# Shaping a minibinder for antibiotic biosynthesis monooxygenase

A glycine sits within a helix of the target, a bacterial antibiotic biosynthesis monooxygenase, leaving a spot with no side chain among leucines and alanines. This patch, with polar and charged residues around it, is the site faced by an 80-residue minibinder.

Target sequence: MSSETPHISIKITMKAVSGKEEELSDLLSGAAKLVAATEPATLFWYATRIGTDTFTINDGFKDQSGVDAHFNGQVAAALKAKAGELVVGGWEHGVLPNVEQAAILSSI

Starting binder sequence: SEEEERKDRERKLLARIFRRILEDYAERVEAGGKNARGVSIEDLLAFMAFFYKDYPKLKGEVEEIAEEVRRRLRRFRARQ

Modelled complex:
Amino acid sequence: MSSETPHISIKITMKAVSGKEEELSDLLSGAAKLVAATEPATLFWYATRIGTDTFTINDGFKDQSGVDAHFNGQVAAALKAKAGELVVGGWEHGVLPNVEQAAILSSI
Amino acid sequence: SEEEERKDRERKLLARIFRRILEDYAERVEAGGKNARGVSIEDLLAFMAFFYKDYPKLKGEVEEIAEEVRRRLRRFRARQ
Repeated sequence: MSSETPHISIKITMKAVSGKEEELSDLLSGAAKLVAATEPATLFWYATRIGTDTFTINDGFKDQSGVDAHFNGQVAAALKAKAGELVVGGWEHGVLPNVEQAAILSSI
Repeated sequence: SEEEERKDRERKLLARIFRRILEDYAERVEAGGKNARGVSIEDLLAFMAFFYKDYPKLKGEVEEIAEEVRRRLRRFRARQ
């Protein structure tokens, strides 16, 4: 955890294309290190897997500038490049519509 | 073909993205920044390797960038 306090969360829920579940799992498992190395404004980032084919990305930011930096950042660009192959609906229909931004009420 | 040209444009974009990531990593290591904490260049390269199946020429390009960054960091450490 960063010493800065997160106030905004982003949650993204994605469904893997049938047959691509393990590739998506591996990609998301590797992406955390890129975020840690290149995105100081992303205060926490983790990916989860629900059942066989549903995955989430969960991350936190101090303010909107951090959210904007993340979505315009290089990790997001790399993930976007694979979304058409790996995520049902691709970036436009399988990722972006499932982005949920919320205010963080409390954290430890 | 148009498909080959599209893949070539995508490969070039990815190479620029990955160069930026590796150079940002080096800058943070040199600054002693928190963002280099616990993350090795090998961790970054492992992620980038997921793209080599679809973009075979990308592997050689990333390996060249990685060697540039490794040399940069060796020189930095020698000055410490």

The glycine is target G30, and most of the site lies on two helical stretches, E23 to T38 and Q74 to E85. The binder meets them with helix 1, helix 2 and the connecting loop. All structures and outcomes here are computed predictions, and none has been checked by experiment.

Each variant makes one or more swaps in the baseline, meaning the best design so far. Swaps always refer to binder residues.

## 1. A36P

Binder A36 lies in the loop and has no consistent contact with the target. What is the verdict on A36P?

Beneficial, by prediction, and the swap enters the baseline. P36 and binder Y25 both settle against target A37, while binder R28 loses its hydrogen bond to that residue's backbone. Proline restricts backbone motion, so it may hold the loop in a shape that suits the site.

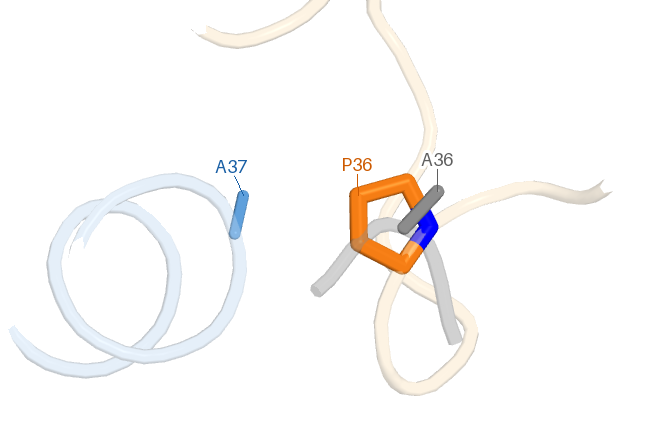
A36P beside target A37, with the old side chain in gray, the new one in orange and the target in blue. Each close-up shows one of several predicted models, with close polar atoms joined by dashes; the text follows the consensus of the predictions, so the two can differ.

## 2. R37W

Binder R37, also in the loop, rests against target A36. Which should bind more tightly, the R37W variant or the baseline?

The baseline is predicted to, so R37 stays. Tryptophan still meets target A36, and binder R28 gains a hydrogen bond to that residue's backbone. However, R28 lets go of target T38, and binder P36 leaves target A37. The bulky ring may unsettle its neighbors.

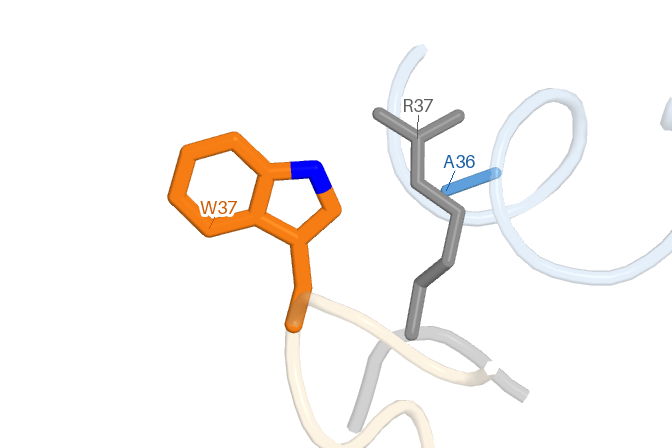
R37W beside target A36, with the old binder laid onto the new pose.

## 3. R20P

In helix 1, binder R20 lies against target Q74. Is the R20P variant going to bind worse?

Yes, far worse in the model, and it is set aside. P20 only grazes target Q74, although binder R37 gains a hydrogen bond to the backbone of target T42. Proline lacks the amide hydrogen that a helix relies on, so it probably distorts helix 1.

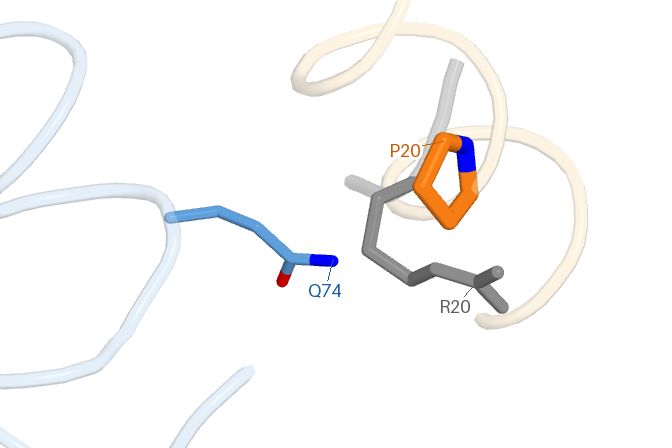
R20P shown with target Q74.

## 4. V39E

Binder V39 nestles against target K33 and A37 from the loop. Does V39E cost any binding?

Yes, the predicted loss is large, and V39 stays. The variant cannot be placed reliably on the target, so its contacts are unknown. Glutamate might seem a natural partner for target K33, but a charge is probably hard to accommodate where valine meets an alanine and the hydrocarbon part of a lysine.

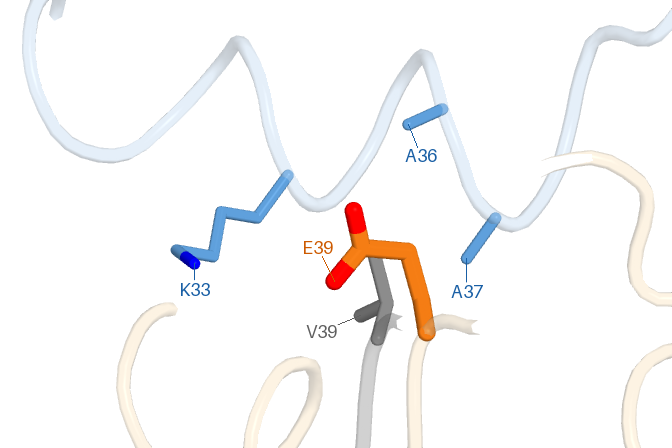
V39E shown with target K33, A36 and A37.

## 5. Y25F, L44D and F47N

Binder Y25, in helix 1, touches target A37. In helix 2, L44 meets target L34, and F47 covers target L27, G30, A31, L34 and A78. What is the verdict on Y25F, L44D and F47N together?

Strongly detrimental, by prediction, so none is kept. No dependable bound arrangement emerges. Placing two polar side chains against a nonpolar patch is a plausible cause, but this variant cannot divide the blame among its swaps.

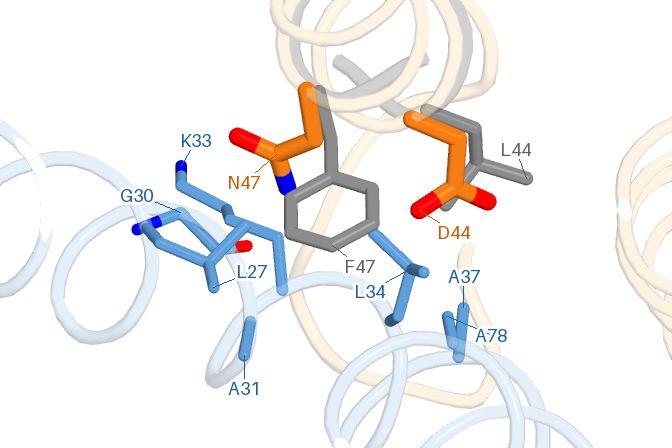
F47N and L44D, with the variant laid onto the earlier design's pose, near target residues including L27, G30, L34 and A78.

## 6. F50Y

In the current baseline, binder F50 on helix 2 contacts target E23, L27 and K82. Which binds more tightly, the F50Y variant or the baseline?

Neither, as their predicted binding is about equal, and F50 remains. Y50 lies against target D26 and L27. This partly polar edge of the site seems to accept a hydroxyl without rewarding it.

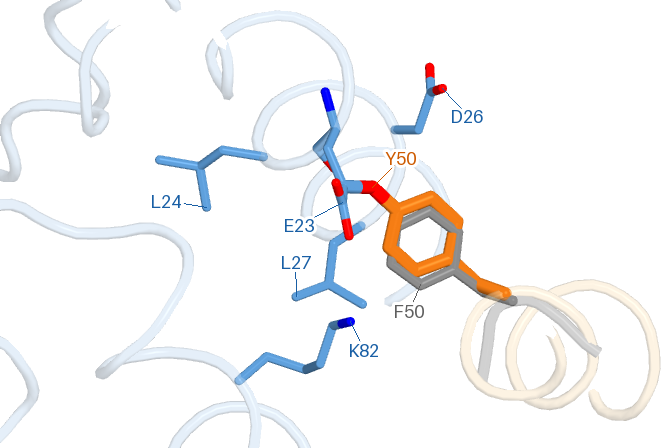
F50Y among target E23, L24, D26, L27 and K82.

## 7. R20N

Binder R20 leans on target Q74 with a long, flexible side chain. Is the R20N variant going to bind worse?

No, it is predicted to bind better and becomes the baseline. N20 keeps the contact with target Q74 and adds a hydrogen bond to it. Elsewhere, binder F47 reaches target L79, and binder D43 loses a salt bridge with target K33. The short amide probably makes a better partner for glutamine than arginine does.

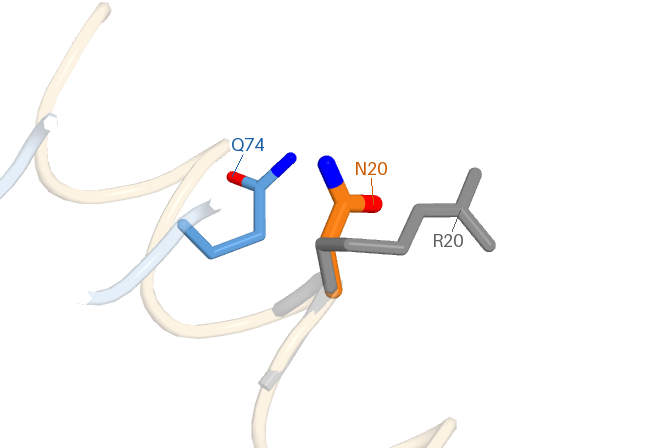
R20N shown with target Q74.

## 8. F51I

From helix 2, binder F51 spans target L27, A78 and K82. Does F51I cost any binding?

Yes, much of the modelled binding is lost, and the swap is dropped. I51 retains target L27 and K82 but misses A78, and binder F47 loses target A78 and L79. The salt bridge from binder D43 to target K33 returns without making up the difference. Isoleucine is nonpolar, but apparently lacks the ring's reach and flat shape.

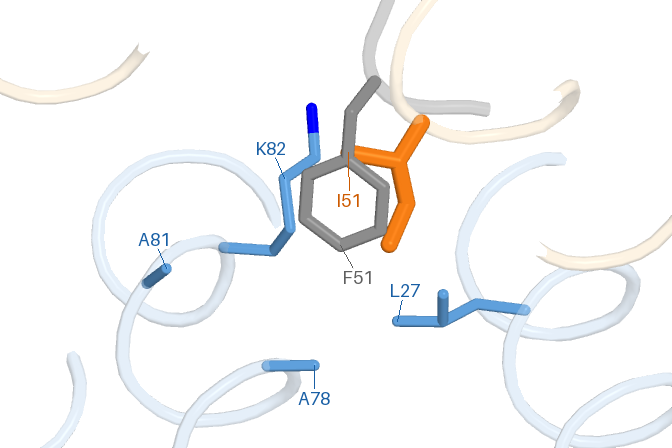
F51I among target L27, A78, A81 and K82.

## 9. L44D

Binder L44 sits against target L34, leucine to leucine. What is the verdict on L44D alone?

Severely detrimental in the model, so L44 stays. The binder has no trustworthy placement on the target, probably because aspartate would have to shed its water beside a nonpolar residue. This swap alone could account for the outcome of variant 5, though that does not show the other two swaps there to be harmless.

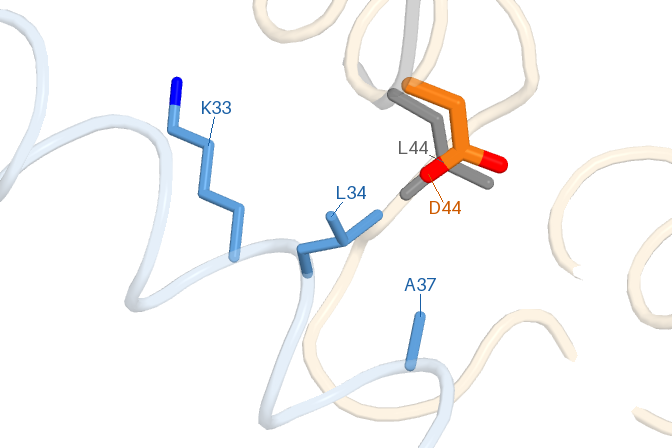
L44D shown with target K33, L34 and A37.

## 10. I17G

Binder I17, in helix 1, fits against target Q74 and A77. Which binds more tightly, the I17G variant or the baseline?

The baseline, by a wide predicted margin, and it is retained. G17 hardly reaches target Q74, binder N20 no longer lies snugly against it, and binder R28 loses its hold on target T38. Binder D43 does regain its salt bridge with target K33. Glycine removes the side chain and tends to weaken helices, which may explain the loosening along helix 1.

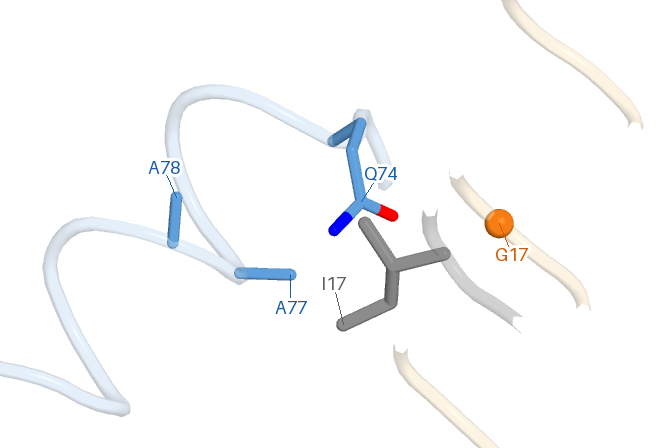
I17G beside target Q74, A77 and A78.

## 11. R28S, F47Y and D54R

In helix 1, binder R28 touches target T38 and P40 and hydrogen-bonds to the T38 backbone. In helix 2, F47 covers the patch around target G30, while D54 forms a salt bridge with target K82, near target E85. Is a variant with R28S, F47Y and D54R going to bind worse?

Yes, far worse by prediction, and all three are discarded. S28 hydrogen-bonds to the backbone of target A37. Y47 keeps target L27, G30 and L34 but loses A31, A78 and L79. R54 pairs with target E85 but sits near the like charge of target K82. A hydroxyl may fit the nonpolar patch poorly, although no swap's effect is isolated here.

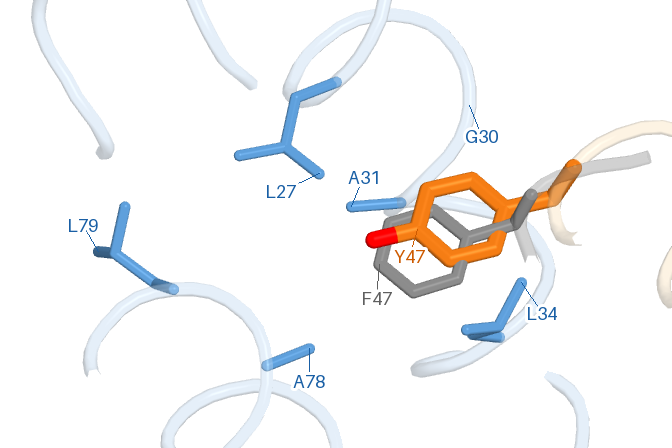
F47Y among target L27, G30, A31, L34, A78 and L79.

## 12. R37Y

Binder R37 still rests on target A36. Does R37Y cost any binding?

Yes, a great deal in the model, so arginine stays. Y37 keeps that contact, and binder D24 and R28 gain contacts with target T38 and A37 respectively, but binder P36 comes away from target A37. Tryptophan displaces the same proline contact, suggesting that aromatic rings here disturb the loop. The contacts do not explain why the loss is so large.

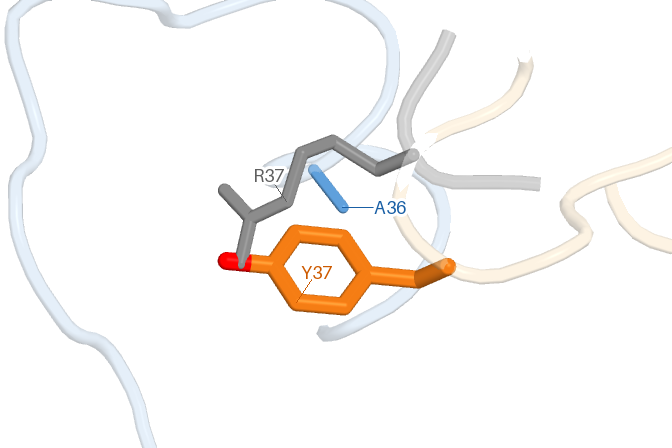
R37Y beside target A36.

## 13. D43E

Binder D43, in helix 2, touches target K33 without a salt bridge in this baseline. What is the verdict on D43E?

Detrimental, by prediction, and D43 remains. The longer E43 does form the salt bridge, but binder F47 loses target L79. An ion pair near solvent may be worth less than the nonpolar contact given up.

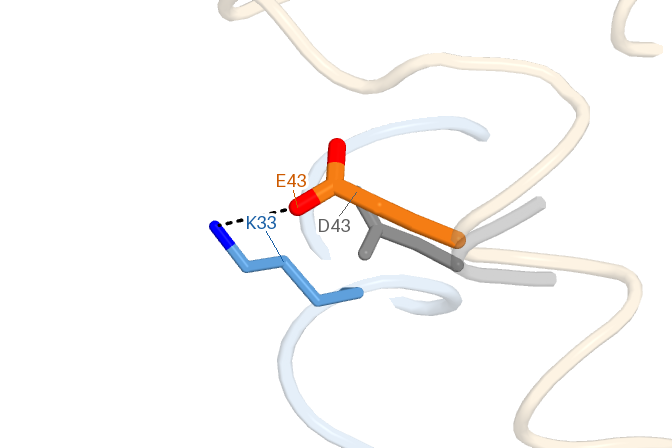
D43E shown with target K33.

## 14. V39Y

Binder V39 presents a small, branched side chain to target K33 and A37. Which binds more tightly, the V39Y variant or the baseline?

The baseline is expected to, so valine is kept. Y39 still meets target K33 but trades target A37 for A36. Taken with V39E, this suggests that the position suits a compact, nonpolar side chain.

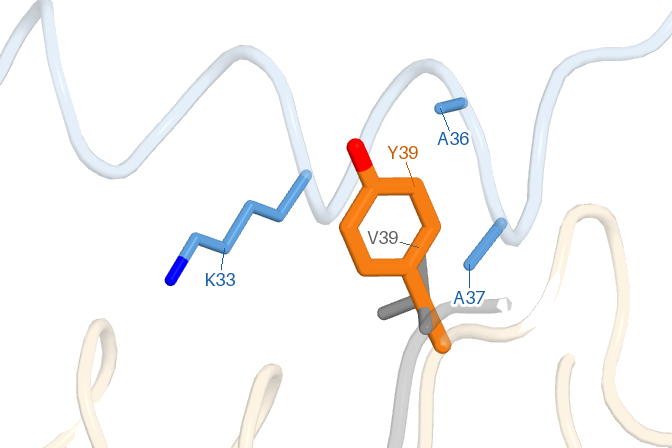
V39Y beside target K33, A36 and A37.

## 15. A46S

Binder A46 belongs to helix 2 but makes no lasting contact with the target. Is the A46S variant going to bind worse?

No, predicted binding is about the same, and the baseline keeps A46. Serine also stays clear of the target, which probably explains why this small change matters so little.

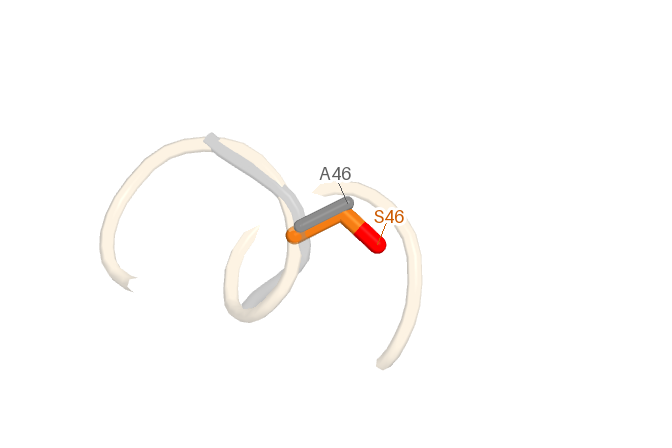
A46S, with no target residue close enough to be drawn.

## 16. I17K

Binder I17 lays its branched hydrocarbon against target Q74 and A77. Does I17K cost any binding?

Yes, the computed loss is large, and I17 stays. K17 touches target Q74 but not A77. Binder N20, Y25 and F47 also lose their packing against target Q74, A37 and L79 respectively. Since both glycine and lysine fare badly, the position seems to need nonpolar bulk close to the helix.

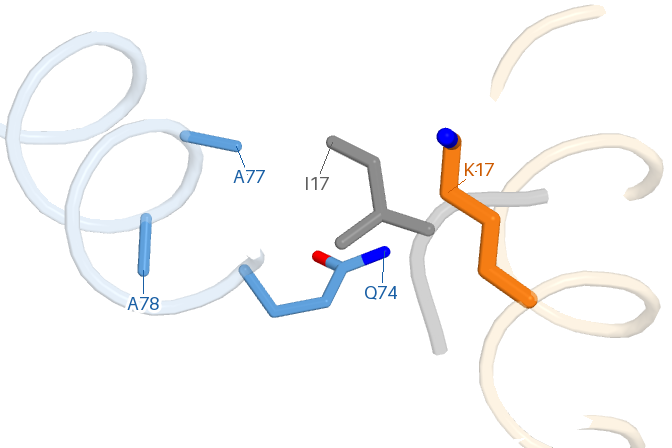
I17K beside target Q74, A77 and A78.

## 17. F51Q

The ring of binder F51 contacts target L27, A78 and K82. What is the verdict on F51Q?

Strongly detrimental in the model, and it is not adopted. Q51 hydrogen-bonds to target K82 but gives up L27 and A78. Binder F47 loses target A78 and L79, and binder F50 loses target L27. As with isoleucine, removing the ring appears to loosen the neighboring nonpolar contacts, and new polar ones do not compensate.

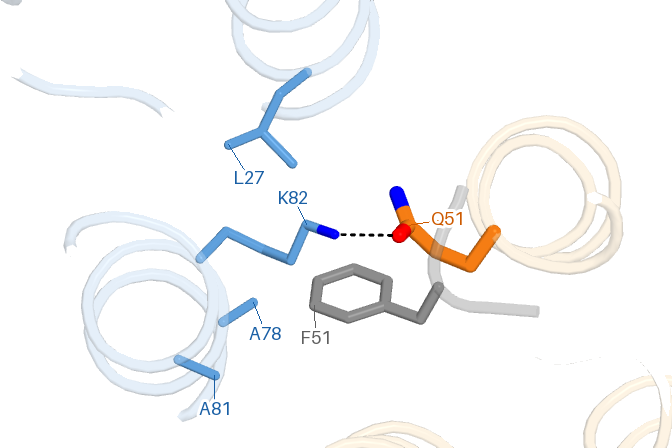
F51Q among target L27, A78, A81 and K82.

## 18. F50L

Binder F50 now lies against target D26 and L27. Which binds more tightly, the F50L variant or the baseline?

The variant is predicted to, and it becomes the baseline. L50 touches the same target residues, so the contacts do not explain the gain. Leucine favors helices and may sit more comfortably at this edge than either phenylalanine or tyrosine.

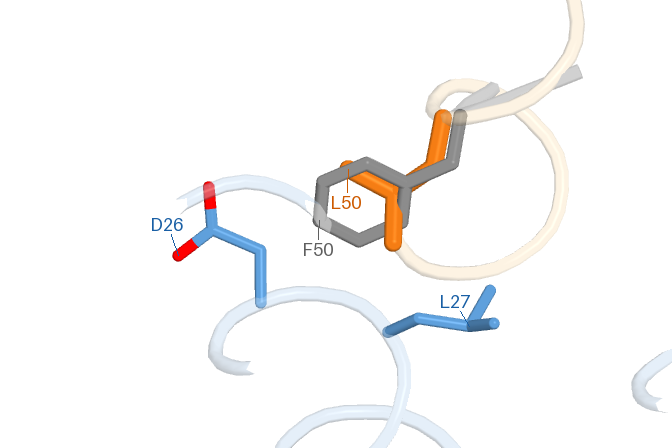
F50L beside target D26 and L27.

## 19. D24T, S40K and F51Y

Binder D24, in helix 1, only brushes target T38, and S40, in the loop, has no persistent target contact. Binder F51 spans target L27, A78 and K82. Do D24T, S40K and F51Y together cost any binding?

No, predicted binding improves, and all three are kept. T24 settles against target T38, while K40 stays free of the target. Y51 preserves the ring's contacts and adds a hydrogen bond to the backbone of target A78. Binder R28 shifts its hydrogen bonding from the backbone of target T38 to that of target A36 and A37. T24 and Y51 both offer plausible reasons for the gain, but no single swap can be credited.

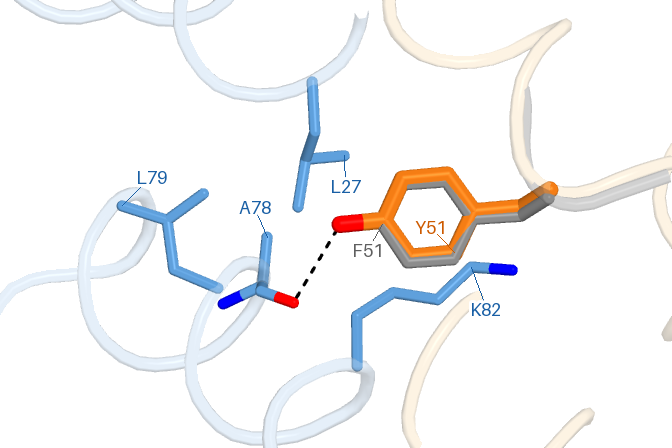
F51Y among target L27, A78, L79 and K82.

## The resulting design

The best design overall is variant 19, which carries R20N, D24T, A36P, S40K, F50L and F51Y. It is predicted to bind far better than the start, and its interface is modelled with confidence.

Final binder sequence: SEEEERKDRERKLLARIFRNILETYAERVEAGGKNPRGVKIEDLLAFMALYYKDYPKLKGEVEEIAEEVRRRLRRFRARQ

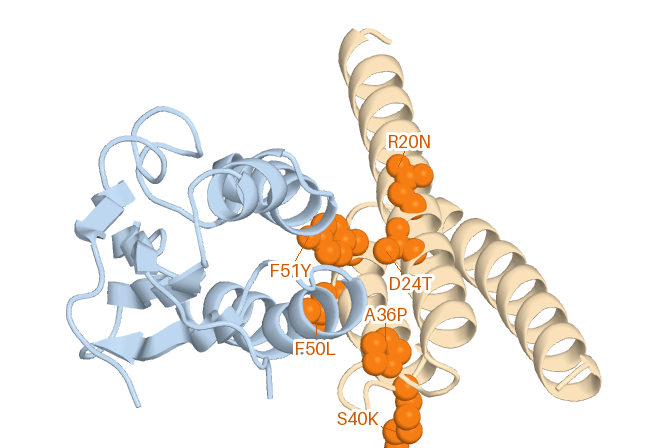
The whole final complex, with the target in pale blue, the binder in pale orange and the side chains that differ from the start as orange spheres.

## What this target wants from a binder

The predictions favor a nonpolar center on binder helix 2. F47 covers target G30 and the surrounding leucines and alanines, although it is never swapped alone. L44 meets target L34, and an aromatic ring at binder position 51 spans target L27, A78 and K82. Beside these, leucine is favored over either ring tried at position 50.

On helix 1, they favor isoleucine at 17 and asparagine at 20, both facing target Q74. T24 and R28 meet the region around target T38, though their separate contributions are unresolved. In the binder loop, the preferred residues are proline at 36, arginine at 37 and compact valine at 39.

In the binder, the predictions argue against proline at 20, glycine or lysine at 17, acidic residues at 39 or 44, aromatic rings at 37 or 39, glutamate at 43 and removal of the ring at 51. Added hydrogen bonds and salt bridges tend to be favored only when the existing nonpolar contacts stay intact.